# Fitting a nanobody to a helix-turn-helix protein

How do you grip a surface that offers so little side chain to hold? Our target is a bacterial helix-turn-helix domain-containing protein, and the site is rich in alanine and glycine, with hydrophobic and charged residues scattered between them. A binder has to cover the nonpolar patches while leaving the polar groups with partners or with water.

Here is the target: MAHQETGAERLLTEAEVADRLSVKRQTLQAWRARGHGPGFIKVGAAVRYSSAAVAAWLATRTVTPRVGRGGVAL

And here is the starting nanobody: QVQLVESGGGLVQAGGSLRLSCAASGFTFSTSDFHWYRQAPGKEREWVAAIFAAGGQTHYADSVKGRFTISRDNAKNTVYLQMNSLKPEDTAVYYCNVLVIISEEYYRSYWGQGTQVTVSS

A model of the two together, with the target as the first chain:
Amino acid sequence: MAHQETGAERLLTEAEVADRLSVKRQTLQAWRARGHGPGFIKVGAAVRYSSAAVAAWLATRTVTPRVGRGGVAL
Amino acid sequence: QVQLVESGGGLVQAGGSLRLSCAASGFTFSTSDFHWYRQAPGKEREWVAAIFAAGGQTHYADSVKGRFTISRDNAKNTVYLQMNSLKPEDTAVYYCNVLVIISEEYYRSYWGQGTQVTVSS
């Protein structure tokens, strides 16, 4: 029998990412047009995001003081 | 069957360079997002870099920005991590990770076996 655990992870919609980041959907749209913001996936006409893509982008938004290691501000 | 095979690791002196490869098969390469992670002994796995299919964006952890470059070659179904100006703190097992889209609502994440990078001072 096939493995019972699927291992599948849910893609986030634009609305879900906007809510998670506390920005408007229009902000995400503008970021995509400029090559900014979280990485995204096109599935047909739909725009989707993985949790990994959002996390990776947030990691680049860390302002690191000159006292130690680089870090992730979340 | 999804397969990811990392190679290119090894022993290198501080300041040196290595290029890691992640050869991929068993899924549509050109539409998949790839990440590199690394794990040093006794530490949690750390995200290093990402390359996205849409828009060709790349992102880097602050600790490697300016020194590491992630790239992809769709013709060879291979993702690369060019590592320059290596430091002892870059010593780790490096893992290739792919996100394979299975529907508008779900993806699956797959990992390679890892390749050891050791940077001596």

Numbering runs sequentially along each chain, with no antibody scheme. Every structure and every shift in binding we discuss comes from computation, with nothing measured.

At the outset, the nanobody's CDR3 runs along the target's A8 to L11 strand and reaches its I41, V43 and R48. CDR2 covers the target's P38 to F40 loop and joins CDR1 and the framework against the helix that includes A52 and T60. Each design modifies the best one so far, which we call the incumbent.

## 1. S109W

With S109W, the complex is likely looser than with the incumbent. This CDR3 serine only grazes the target's E9, so there is no obvious grip to lose. The tryptophan variant yields no reliable pose, and the contacts leave the decline unexplained.

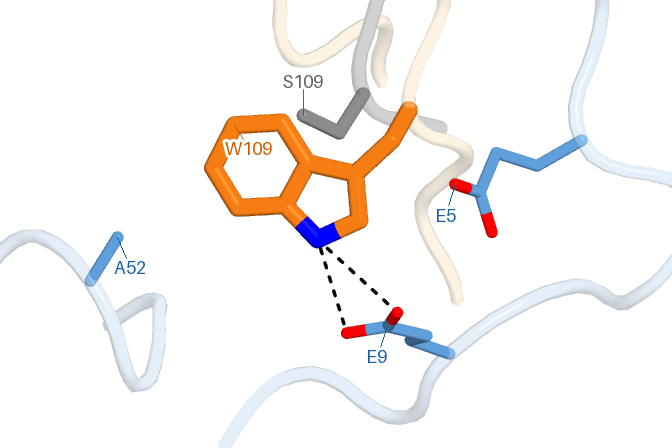
S109W near the target's E5, E9 and A52, with the old side chain gray, the new one orange and target residues blue. The close-ups each come from a single predicted structure, whose polar contacts are dashed; the text counts only contacts that most of the models share.

## 2. A54P

By the model's reckoning, A54P makes a weaker binder. The alanine, in CDR2, rests against the target's F40. Proline is also nonpolar, but it restricts the backbone and removes an amide hydrogen. That may be awkward in this particular design, though without a trustworthy pose we cannot tell.

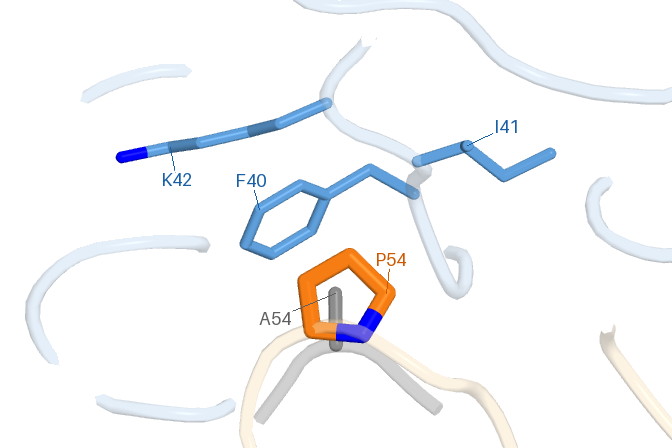
A54P beside the target's F40, I41 and K42.

## 3. Y107R

When we introduce Y107R, predicted binding declines. Look at how much this CDR3 tyrosine does: it pairs backbone to backbone with the target's E9, makes a further hydrogen bond to it, and lies against E9, R10, L11 and S50. The variant cannot be placed with confidence. Arginine might seem a natural partner for E9, but it probably cannot replace the ring's broad contact, and it brings positive charge near the target's R10.

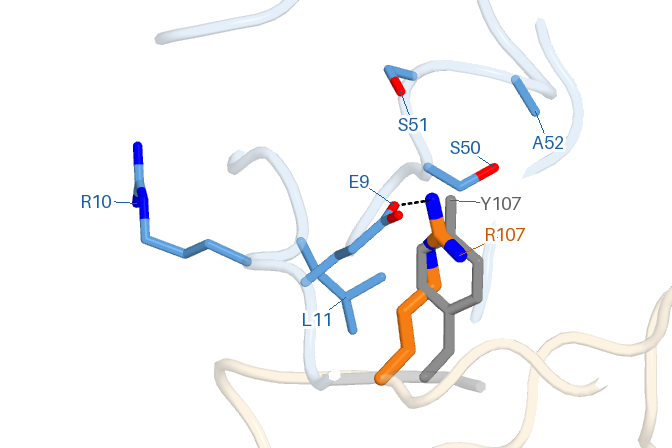
Y107R with the target's E9 to L11 and S50 to A52.

## 4. F52I

Given F52I, the nanobody is expected to bind more loosely. The CDR2 phenylalanine covers the target's G39 and A53, and the isoleucine variant has no dependable pose. Such small residues plausibly make a shallow surface, better covered by a flat ring than by a shorter, branched chain.

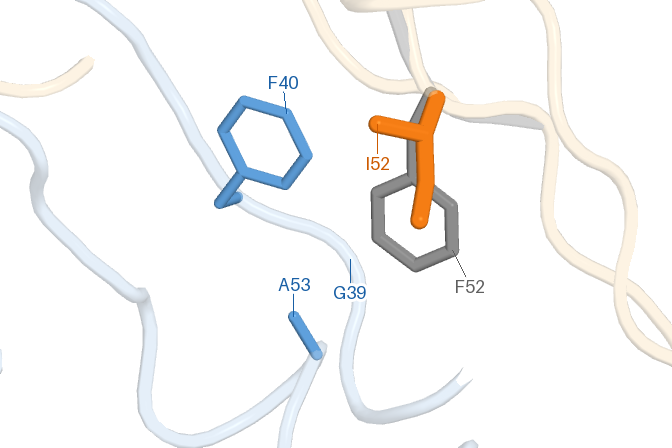
F52I, laid onto the earlier design's pose, with the target's G39, F40 and A53.

## 5. Y106R

The Y106R form performs worse than the incumbent in the prediction. This CDR3 tyrosine lies along the target's A8, E9 and R10, and with arginine no convincing arrangement emerges. Losing the ring and placing a cation beside the target's R10 could both contribute.

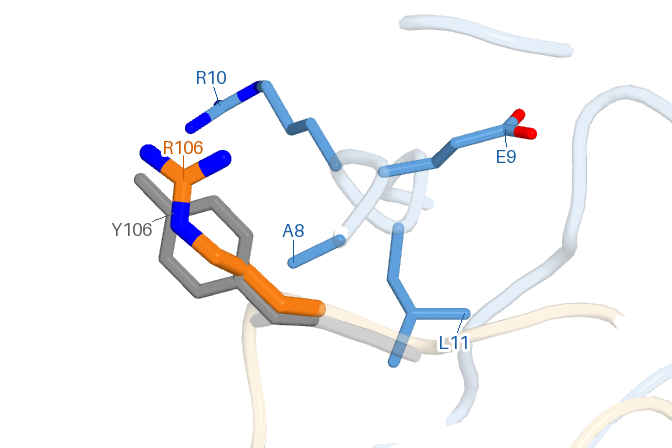
Y106R along the target's A8 to L11.

## 6. Y106W

The complex bearing Y106W is likely tighter. Tryptophan meets the same target residues as tyrosine, A8, E9 and R10, so the gain involves no new partner. Set beside the arginine result, it suggests that this spot rewards aromatic surface, with the larger ring covering more of the strand. We keep Y106W.

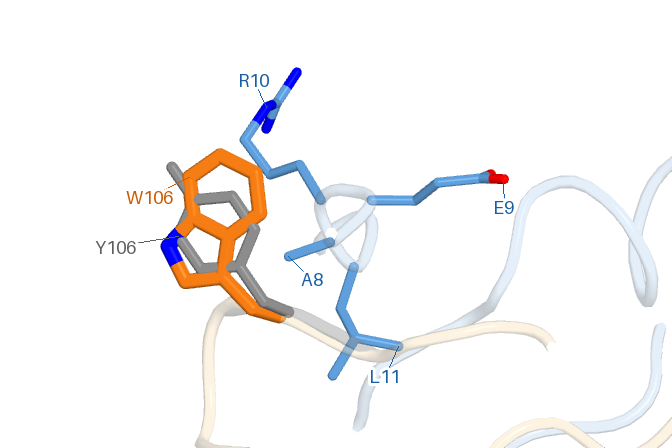
Y106W along the target's A8 to L11.

## 7. A54P

On the new incumbent, A54P is again computed to be the weaker binder. The alanine still touches the target's F40, and the proline variant still gives no secure pose. The tryptophan over in CDR3 is not enough to alter that result.

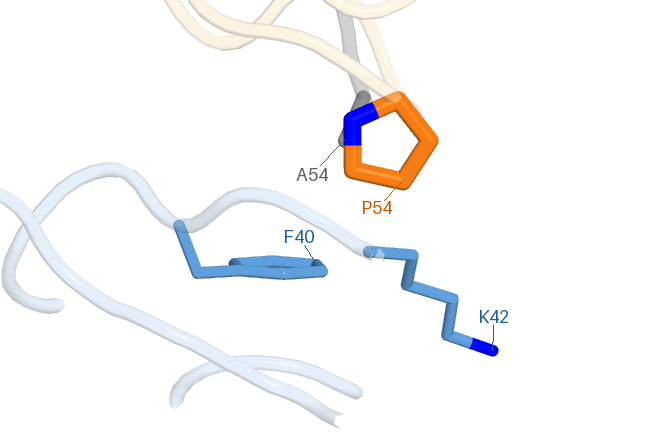
A54P beside the target's F40 and K42.

## 8. D33E

When D33E goes in, predicted binding improves greatly. The CDR1 aspartate merely brushes the target's I41, whereas glutamate hydrogen-bonds to the target's S50. The charge is the same, so the likely explanation is reach: an extra methylene delivers the carboxylate to a hydroxyl partner. The gain comes even though the binder's H59 loses contact with the target's P38 and W57. D33E joins Y106W in the incumbent.

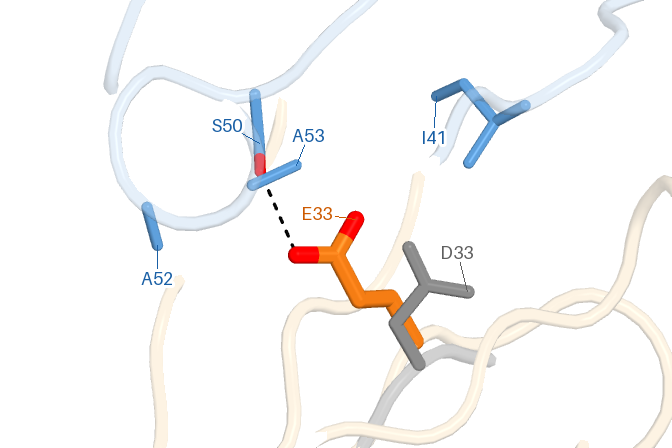
D33E with the target's I41, S50, A52 and A53.

## 9. S109W

Add S109W to this incumbent, and it is expected to bind more loosely. The serine now skims the target's Q4 and E5, while tryptophan settles against its A52. Meanwhile the binder's I101 loses the target's L11, and the binder's E104 loses the target's A46. Accommodating the ring in this position may disturb the rest of CDR3.

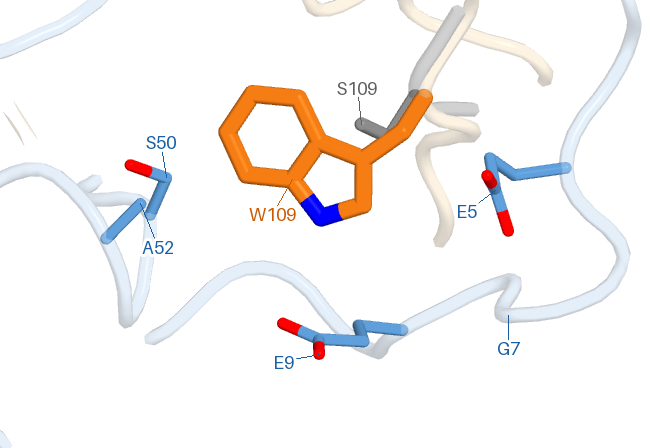
S109W with the target's E5, G7, E9, S50 and A52.

## 10. F52I+R108G+Y110F

The F52I+R108G+Y110F form is predicted to perform far worse, and it has no reliable pose. In the incumbent, F52 covers the target's G39 and A53, while in CDR3 R108 touches the target's A8 and Y110 its Q4. We lose a ring, a long side chain and a hydroxyl at once. F52I has already hurt alone, but we cannot divide the blame here.

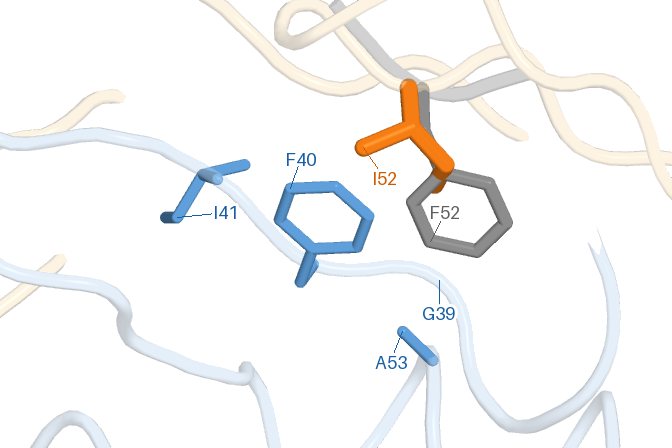
F52I with the target's G39, F40, I41 and A53.

## 11. E104P+Y107R+Y110F

With E104P+Y107R+Y110F, the complex is likely far looser, again without a credible pose. The incumbent's E104, in CDR3, contacts the target's V43 and A46 and holds its R48 through a salt bridge and a backbone hydrogen bond. Proline has neither the charge nor an amide hydrogen. We also give up the Y107 ring on the target's strand and the hydroxyl of Y110 near its Q4, so no single change can be held responsible.

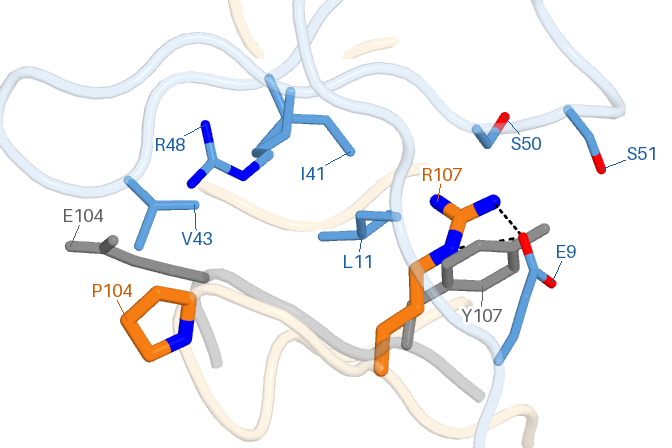
Y107R and E104P with the target's E9, L11, I41, V43, R48, S50 and S51.

## 12. S103D

The model rates S103D about as good a binder as the incumbent. Serine and aspartate alike make only glancing contact with the target's L11 and V43, although the binder's E104 slips off the target's A46. This CDR3 side chain is probably exposed enough to carry the charge at little cost. The incumbent stays.

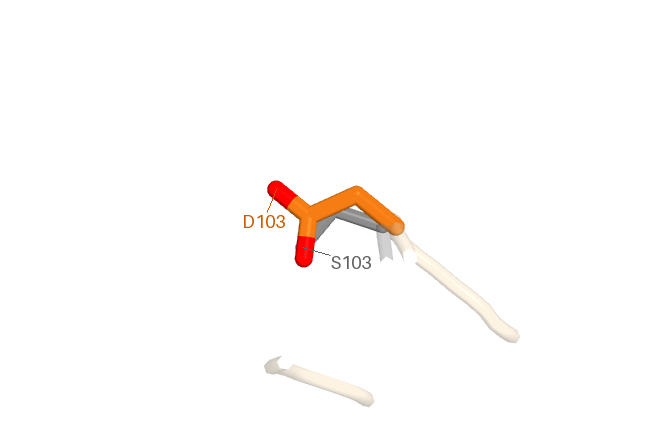
S103D, with no target residue close enough to be drawn.

## 13. I102P+S103R+Y110W

When I102P+S103R+Y110W is introduced, predicted binding falls sharply. The binder's 102 and 103 lose their faint contacts with the target's A8 and with its L11 and V43, respectively. W110 keeps the target's Q4 and adds A2, and the binder's H59 regains the target's P38 and W57.

But watch the binder's E104: it loses the target's A46, along with both the salt bridge and the hydrogen bond to R48. The changes just upstream may reshape the loop and undo this anchor, though none is tested separately.

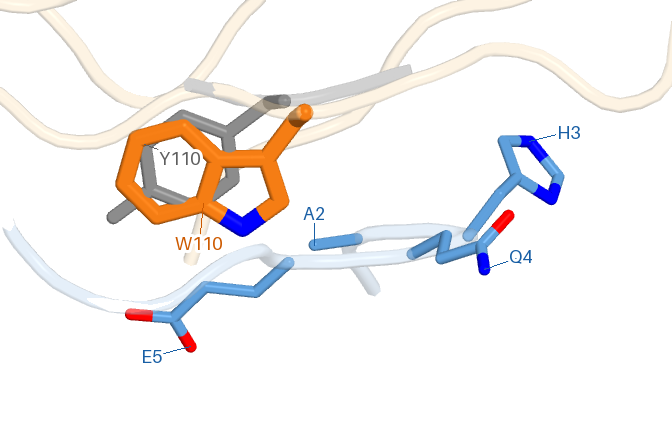
Y110W beside the target's A2 to E5.

## 14. L99E+S103T+Y110I

With L99E+S103T+Y110I, the nanobody is expected to bind much more loosely, and we get no dependable pose. Of these CDR3 residues, L99 originally grazes the target's S50 and A52, S103 grazes its L11 and V43, and Y110 rests on its Q4. One suspect is the new acid at 99, which could compete with the binder's E33 around the target's S50, but that remains a guess.

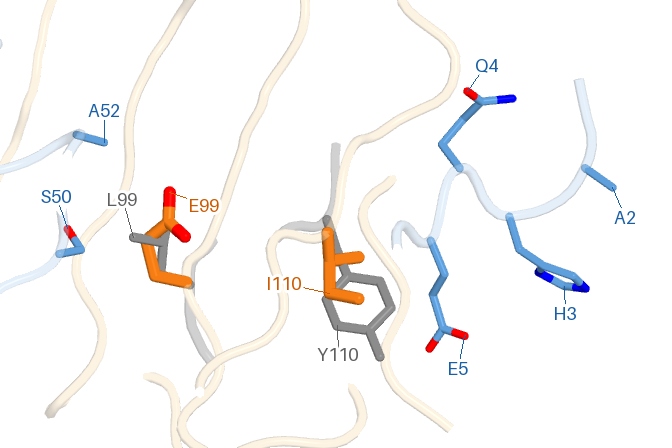
Y110I and L99E with the target's A2 to E5, S50 and A52.

## 15. I101E

In the prediction, I101E performs on a par with the incumbent. The CDR3 isoleucine sits against the target's L11 and I41, and glutamate touches its V43 instead. You might expect a penalty for trading away hydrophobic contact, and the contacts do not explain its absence. We retain isoleucine.

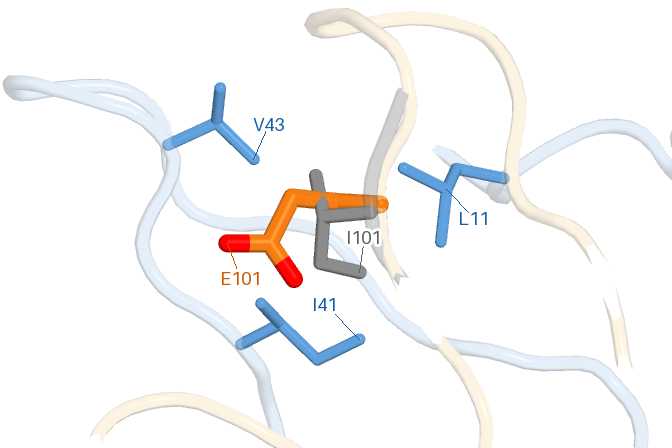
I101E with the target's L11, I41 and V43.

## 16. Y110R

The complex bearing Y110R is likely about as tight as the incumbent's. Tyrosine touches the target's Q4, while arginine finds no lasting partner. That contact apparently contributes little, which hints that the heavy losses in combinations involving 110 arose elsewhere. The incumbent is unchanged.

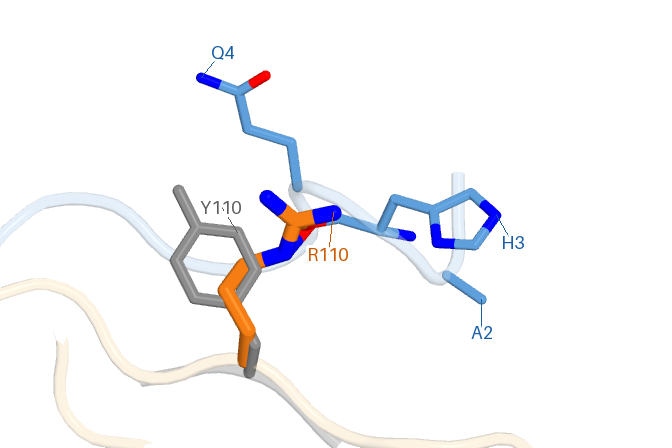
Y110R near the target's A2, H3 and Q4.

## 17. A54P+L99V+S109W

By the model's reckoning, A54P+L99V+S109W makes a stronger binder. P54 keeps the contact with the target's F40, and V99 rests against its S50, which leucine only grazed. W109 now lies along the target's E5, T6 and G7, with a backbone hydrogen bond to T6 and backbone-to-backbone pairing with G7. The binder's Y107 gains a hydrogen bond to the backbone of the target's S51, and its R108 bonds to the target's T6 and touches G7.

Remember that A54P and S109W each lowered predicted binding alone. Perhaps the smaller valine lets CDR3 settle so that the tryptophan fits along the strand, but no design isolates that effect. We keep all three changes.

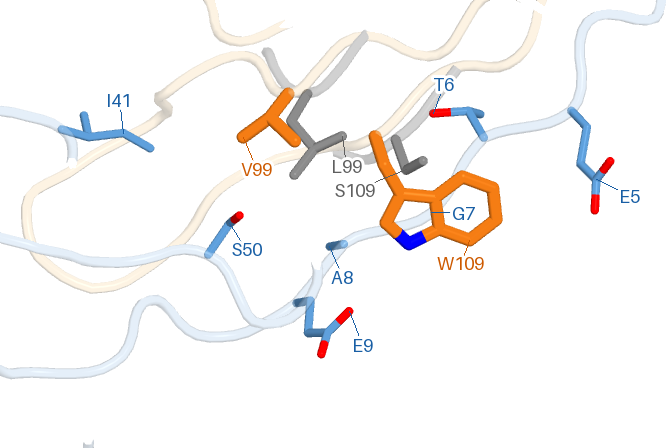
S109W and L99V with the target's E5 to E9, I41 and S50.

## What this target wants

The best design overall carries D33E+A54P+L99V+Y106W+S109W. It has a confidently modelled interface and is predicted to bind far better than the start.

Its sequence is: QVQLVESGGGLVQAGGSLRLSCAASGFTFSTSEFHWYRQAPGKEREWVAAIFAPGGQTHYADSVKGRFTISRDNAKNTVYLQMNSLKPEDTAVYYCNVVVIISEEWYRWYWGQGTQVTVSS

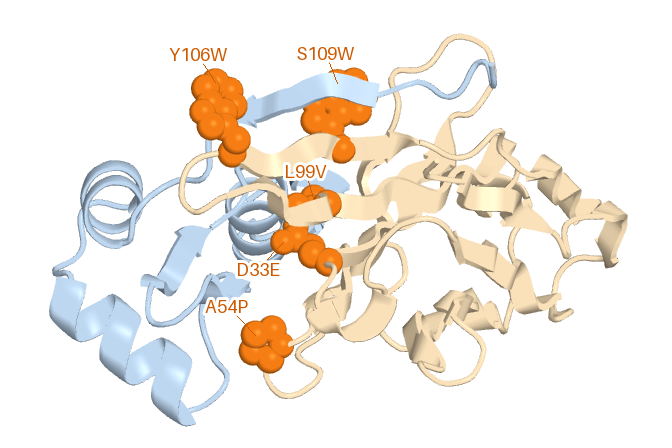
The final complex, with the target pale blue, the binder pale orange and side chains that differ from the start as orange spheres.

The predictions favor a binder that runs alongside the target's N-terminal stretch. The binder's E105, Y107, W109 and framework W111 pair with the target's backbone at L11, E9, G7 and E5, respectively. Over that backbone pairing, they favor aromatic side chains: tryptophan at 106 and tyrosine at 107. Tryptophan at 109 is favored only in company with V99 and P54.

They also favor an acid with enough reach, glutamate at the binder's 33, to meet the target's S50, and phenylalanine at 52 to cover the target's G39 and A53. The binder's E104 looks worth preserving opposite the target's R48, although the evidence comes only from combined changes.

The binder's 101, 103 and 110 each accept a charged replacement with little predicted effect. What the predictions discourage is arginine at 106 or 107, isoleucine at 52, and proline at 54 or tryptophan at 109 as lone changes.